# Nanobody substitutions against ribosomal protein L29

The target is the 50S ribosomal protein L29 from Oscillibacter.

Target sequence: MSVYTTEELLEAKRSIASTLGKCEKAVLKLAPGKSQHTLTVRRIRAFQISLELIDQALKDAEPEITTNL

Starting nanobody binder, numbered sequentially along the chain: QVQLVESGGGMVQPGGSLRLSCAASGFTFDDYEMSWVRRAPGKGPEWVSDIYGFSGFSYYADSVKGRFTISRDNAKNTLYLQMNSLKPEDTALYYCVKLEYGGGLLIRSWGQGTQVTVSS

The predicted pose of the binder on its target:
Amino acid sequence: MSVYTTEELLEAKRSIASTLGKCEKAVLKLAPGKSQHTLTVRRIRAFQISLELIDQALKDAEPEITTNL
Amino acid sequence: QVQLVESGGGMVQPGGSLRLSCAASGFTFDDYEMSWVRRAPGKGPEWVSDIYGFSGFSYYADSVKGRFTISRDNAKNTLYLQMNSLKPEDTALYYCVKLEYGGGLLIRSWGQGTQVTVSS
């Protein structure tokens, strides 16, 4: 059970997802094997993990998905 | 206005494969996280997989990991779900879903669904 509200989780998700996109673009311009590239790759992975955990918490807080199609 | 049209469903034997497609229009496809959600007969919706916009970062429900692959082609405004090693429990109506986060709310836009039936 999450101690964070759905609103807090969505705001964190939005912020982290935006930053992840920026890192992914930046890493394409960095030389592999240099310290900046290595740091950016590690940061990308950390954000991916964070997004997955936040998404799991959001799914746990939503007992059903609306199906009014 | 947002439109999501799924296709590629059908009948297949256990162990078979299918590839679902979702044609998207009415929004900037690249900007939005997309999802596949399925609804088995007599059951509520079950999340299958998410994929993020530009990065292609994606992740899966435990029940489909290693068998299903979500992907997107942003140039074609199309979302895909490659389904391998299909099982009878994968039988469901599969929905393409656009996810939008605004003002602390999650807004879901749904397609009509495409039926996948796995039976011998």

All structures and outcomes here come from computation, and none has been measured experimentally.

## E33D

Problem: Might the E33D design be expected to bind the target more poorly than the starting one?

Solution: Yes, far poorer binding is expected. E33, in the binder's CDR1, forms a salt bridge with target K13 while lying near the like-charged target D55. With aspartate, the binder cannot be placed reliably on the target. The charge is the same, so the shorter side chain may fail to reach K13. The starting sequence remains the working design.

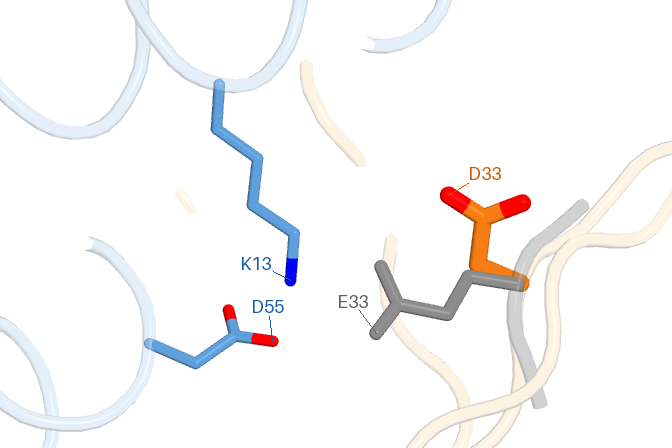
E33D beside target K13 and D55, with the old side chain gray, the new one orange and target residues blue. Throughout, dashed lines are the polar contacts of just the one model drawn; the text goes by what most predictions agree on, which may be fewer bonds.

## S55Y and L105F

Problem: Is predicted binding worse or better with S55Y and L105F?

Solution: Much worse. Binder S55 in CDR2 rests against target E24 and hydrogen-bonds to it, while L105 in CDR3 only grazes target L10. The variant yields no trustworthy complex. Either new ring might crowd the interface, but their effects cannot be separated, and both are dropped.

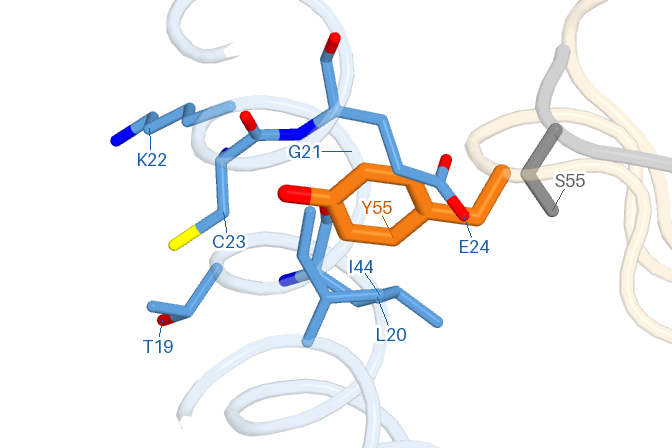
S55Y laid onto the earlier design's pose, near target L20, G21, E24 and I44.

## F57Y

Problem: Tell me plainly whether F57Y is predicted to help or harm binding.

Solution: It harms predicted binding. F57 in the binder's CDR2 lies against target Q48, and with tyrosine the binder's placement becomes uncertain. Tyrosine adds only a hydroxyl, which suggests that the ring tip has little room or no good partner for a polar group. F57 stays.

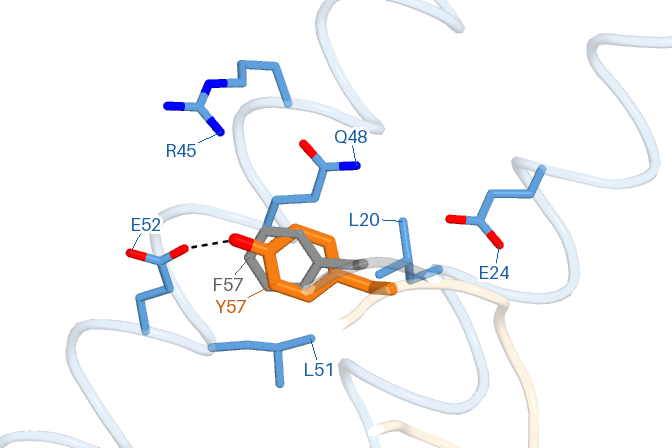
F57Y among target residues including L20, Q48 and L51.

## E33R and F57Y

Problem: Might a design with E33R and F57Y be expected to bind more poorly?

Solution: Yes, far poorer binding is predicted. Binder E33 pairs with target K13 and binder F57 meets target Q48, but neither replacement can be located with confidence. F57Y alone costs less, so E33R probably adds harm, plausibly by facing K13 with another positive charge. Neither is kept.

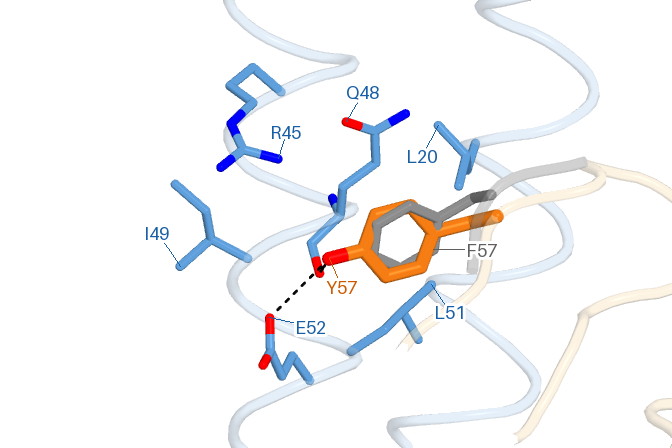
F57Y with nearby target residues including R45, Q48, I49 and L51.

## Y52W

Problem: Is modelled binding worse or better with Y52W?

Solution: Far worse. Binder Y52 in CDR2 hydrogen-bonds to target K13 and D55 and nestles against target A17 and L51. Tryptophan gives no dependable binding arrangement. It is still aromatic, but its larger ring lacks the hydroxyl and probably cannot reproduce this mix of polar and nonpolar contacts. Y52 stays.

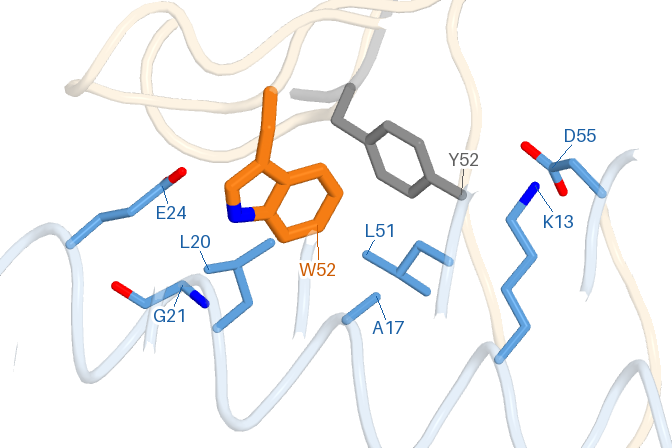
Y52W among target residues including K13, A17, L51 and D55.

## F29L and S58K

Problem: Say plainly whether F29L with S58K is expected to help or harm binding.

Solution: The pair is expected to harm it greatly, and is dropped. Neither binder F29 in CDR1 nor S58 in CDR2 touches the target consistently, yet the variant cannot be positioned reliably. The contacts do not explain this. One or both residues may support the shape of the binding loops.

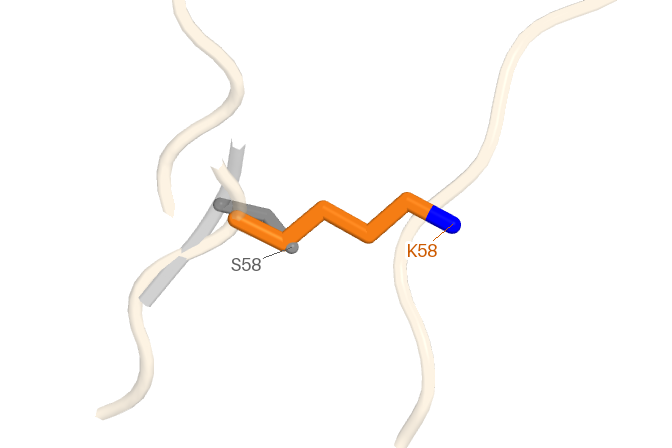
S58K laid onto the earlier design's pose, with no target residue close enough to draw.

## F57I

Problem: Might the F57I design be expected to bind the target more poorly?

Solution: Yes, much poorer binding is expected. The ring of binder F57 leans on target Q48, whereas isoleucine leaves the complex in doubt. Both side chains are hydrophobic, so that property seems insufficient. A shorter, branched side chain probably cannot cover the surface that a flat ring does. F57 is retained.

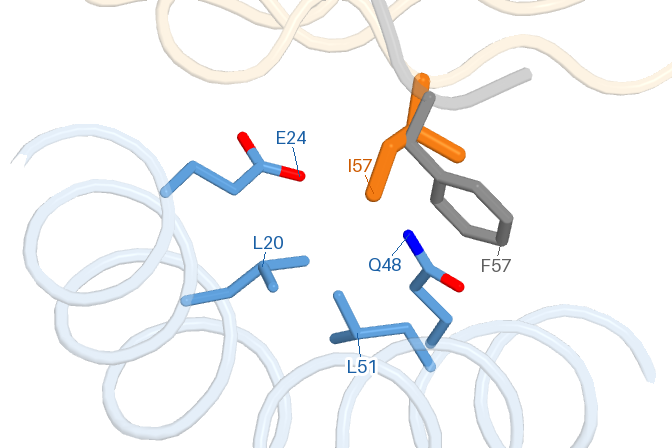
F57I near target L20, E24, Q48 and L51.

## L105K

Problem: Is predicted binding to the target worse or better with L105K?

Solution: Better. At this CDR3 position of the binder, leucine and lysine alike only brush target L10, so direct contacts do not account for the gain. If the spot is largely exposed to water, a charged side chain may suit it better than a greasy one. L105K enters the working design.

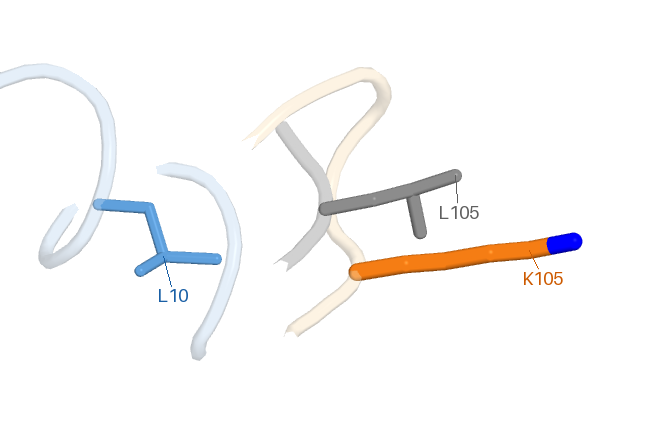
L105K beside target L10.

## Y52L and F54N

Problem: Tell me plainly whether Y52L with F54N helps or harms predicted binding.

Solution: It harms it severely. In the working design's CDR2, Y52 hydrogen-bonds to target K13 and D55 and lies against K13, A17 and L51, while binder F54 rests on target S18. With both rings gone, no reliable complex emerges. Leucine cannot make the tyrosine's hydrogen bonds, a plausible cause, but F54N may contribute too. Neither is carried forward.

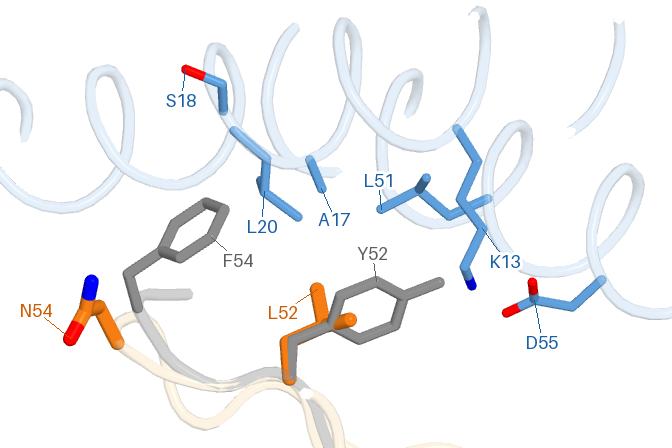
Y52L and F54N laid onto the earlier design's pose, near target K13, A17, S18, L51 and D55.

## E100D and L106V

Problem: Might a design with E100D and L106V be expected to bind more poorly?

Solution: No, it is predicted to bind better. Both positions lie in the binder's CDR3. Neither acid at position 100 has a lasting contact with the target. L106 only skims target L10 and E62, whereas valine settles against E62. Elsewhere, binder S55 loses its hydrogen bond to target E24. The smaller valine may let the loop sit more snugly, though the gain cannot be assigned to either substitution alone. Both join L105K in the working design.

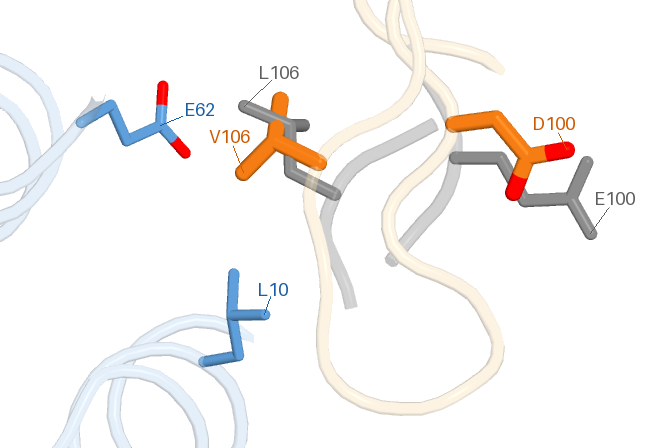
L106V and E100D, shown with target L10 and E62.

## L99H

Problem: Is computed binding worse or better with L99H?

Solution: Better. Position 99 in the binder's CDR3 makes no consistent contact with the target as either leucine or histidine. Binder V106, however, now sits against target L10. The benefit may therefore be indirect, with histidine adjusting the loop so that these two nonpolar side chains meet. L99H is added to the working design.

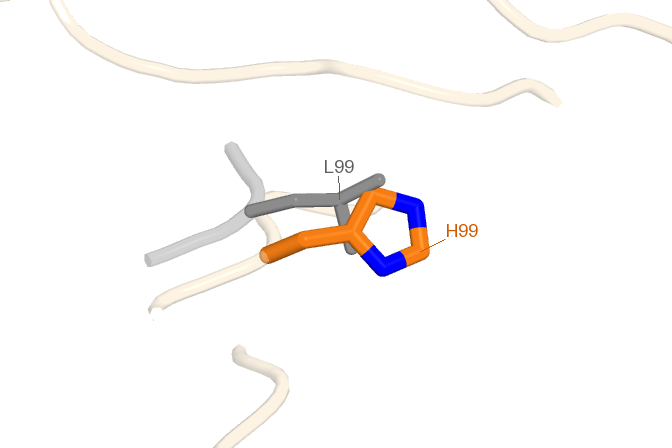
L99H, with no target residue close enough to draw.

## K105Q and R108Q

Problem: Say plainly whether K105Q with R108Q is predicted to help or harm binding.

Solution: The pair does great harm to predicted binding. In the working design's CDR3, K105 just reaches target L10, and R108 makes only glancing contact with target L58, K59 and E62. With two glutamines, the binder's position is no longer credible. Such light contacts hardly explain the loss, though removing two positive charges might weaken attraction to acidic target residues such as E62. The two effects are not separated, and neither substitution is kept.

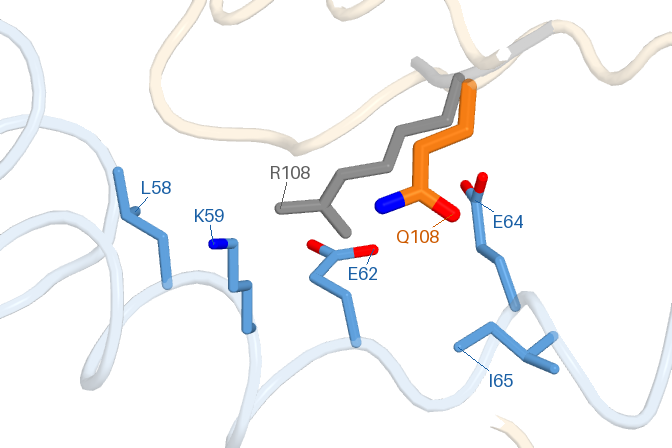
R108Q laid onto the earlier design's pose, near target L58, K59, E62, E64 and I65.

## F57N

Problem: Might the F57N design be expected to bind the target more poorly?

Solution: Yes, a large loss is expected. In the working design, F57 fits against target L20, Q48 and L51, and the asparagine variant cannot be placed with any assurance. A small polar amide is probably a poor match for a patch built around two leucines. F57 stays.

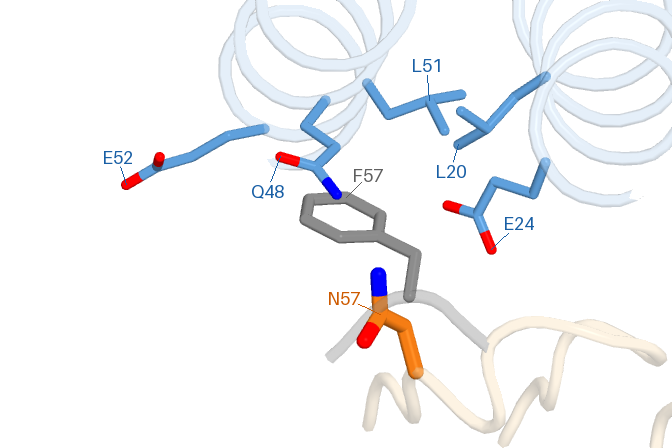
F57N among target L20, E24, Q48, L51 and E52.

## R108E

Problem: Is predicted binding worse or better with R108E?

Solution: Far worse. Binder R108 lightly touches target L58, K59 and E62, and glutamate gives no convincing complex. This substitution stands alone, so position 108 matters despite its slight contacts. Reversing the charge plausibly turns attraction to target E62 and nearby E64 into repulsion, since charges act beyond touching distance. R108 is retained.

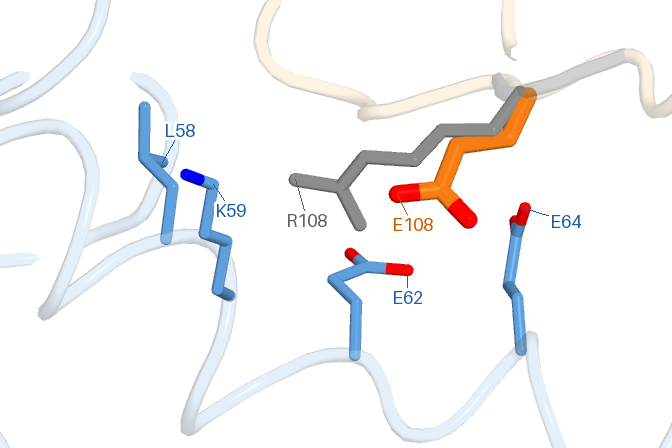
R108E laid onto the earlier design's pose, near target L58, K59, E62 and E64.

## F57L

Problem: Tell me plainly whether F57L helps or harms modelled binding.

Solution: It harms it greatly. Binder F57 covers target L20, Q48 and L51, but with leucine the arrangement becomes unreliable. Leucine is nonpolar and, unlike isoleucine, does not branch next to the backbone, yet it also fares badly. Together with the tyrosine and asparagine results, this suggests that the patch prefers a flat ring without a polar tip. The working design keeps F57.

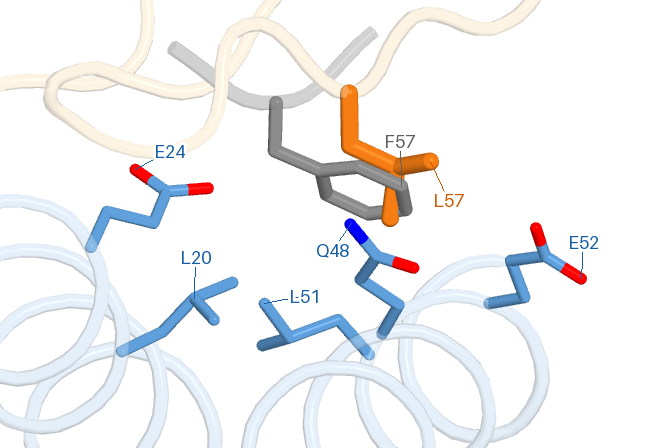
F57L near target L20, E24, Q48, L51 and E52.

## Y52D

Problem: Might the Y52D design be expected to bind more poorly?

Solution: Yes, much weaker binding is predicted. Binder Y52 links target K13 and D55 through hydrogen bonds while its ring meets A17 and L51. Aspartate leaves the binder without a dependable position. It could in principle pair with K13, but it is probably too short, offers no ring, and may be repelled by D55. Y52 stays.

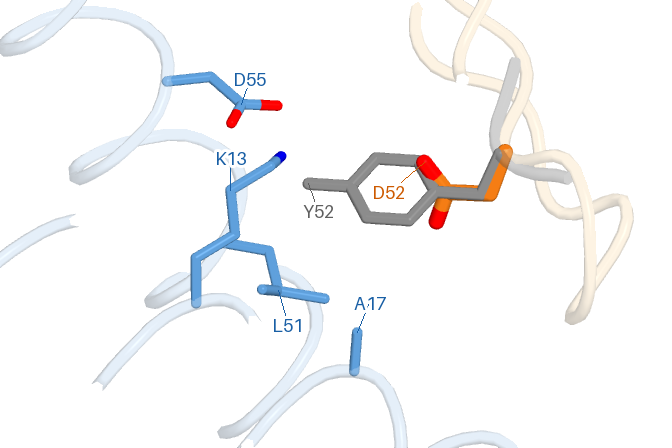
Y52D laid onto the earlier design's pose, near target K13, A17, L51 and D55.

## V106Y and R108D

Problem: Is binding expected to be worse or better with V106Y and R108D?

Solution: Much worse. Binder V106 rests on target L10, and binder R108 grazes target L58, K59 and E62. No trustworthy complex forms with the replacements. Aspartate repeats the charge reversal of R108E and might be enough to cause the loss. The bulky tyrosine could also crowd L10, but its own effect is unknown. Both are dropped.

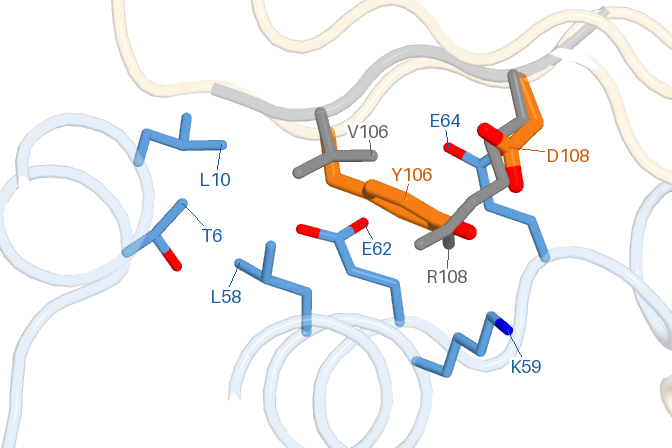
V106Y and R108D laid onto the earlier design's pose, near target T6, L10, L58, K59, E62 and E64.

## The final design

The best design carries L99H, E100D, L105K and L106V, all in CDR3. It is predicted to bind far better than the starting design, and its interface is modelled with confidence.

Final sequence: QVQLVESGGGMVQPGGSLRLSCAASGFTFDDYEMSWVRRAPGKGPEWVSDIYGFSGFSYYADSVKGRFTISRDNAKNTLYLQMNSLKPEDTALYYCVKHDYGGGKVIRSWGQGTQVTVSS

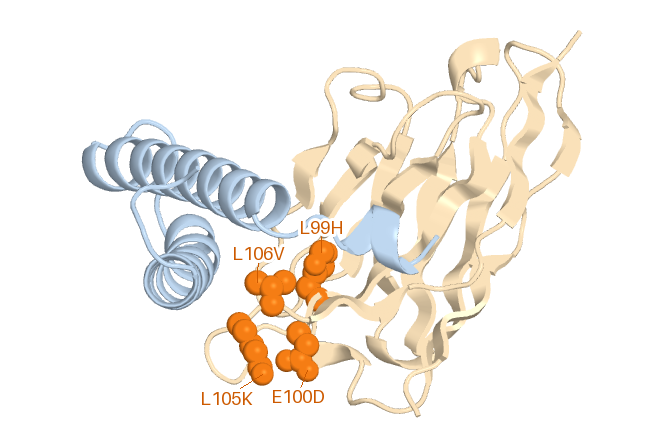
The whole final complex, with the target pale blue, the binder pale orange and the side chains that differ from the start as orange spheres.

## What this target wants from a binder

The predictions favor aromatic CDR2 side chains laid against the target's helices. Binder position 52 does best with tyrosine, which hydrogen-bonds to target K13 and D55 and covers A17 and L51. Position 57 does best with phenylalanine, against target L20, Q48 and L51. In CDR1, the full length of glutamate appears to be needed at position 33 for the salt bridge with target K13.

Other contacts belong to the modelled interface but are untested by substitution. Binder Y59 hydrogen-bonds to target D55 and K59, binder D50 pairs with K59, and binder Y101 lies on target L10 and K13. The framework residues P45, W47 and W110 meet target I65.

In CDR3, the predictions favor histidine at 99, lysine at 105, arginine at 108, and valine at 106 together with aspartate at 100, although most of these touch the target little or not at all. They argue against replacing Y52 or F57 even with another aromatic residue, shortening E33 or reversing its charge, and placing an acid at position 108 near target E62.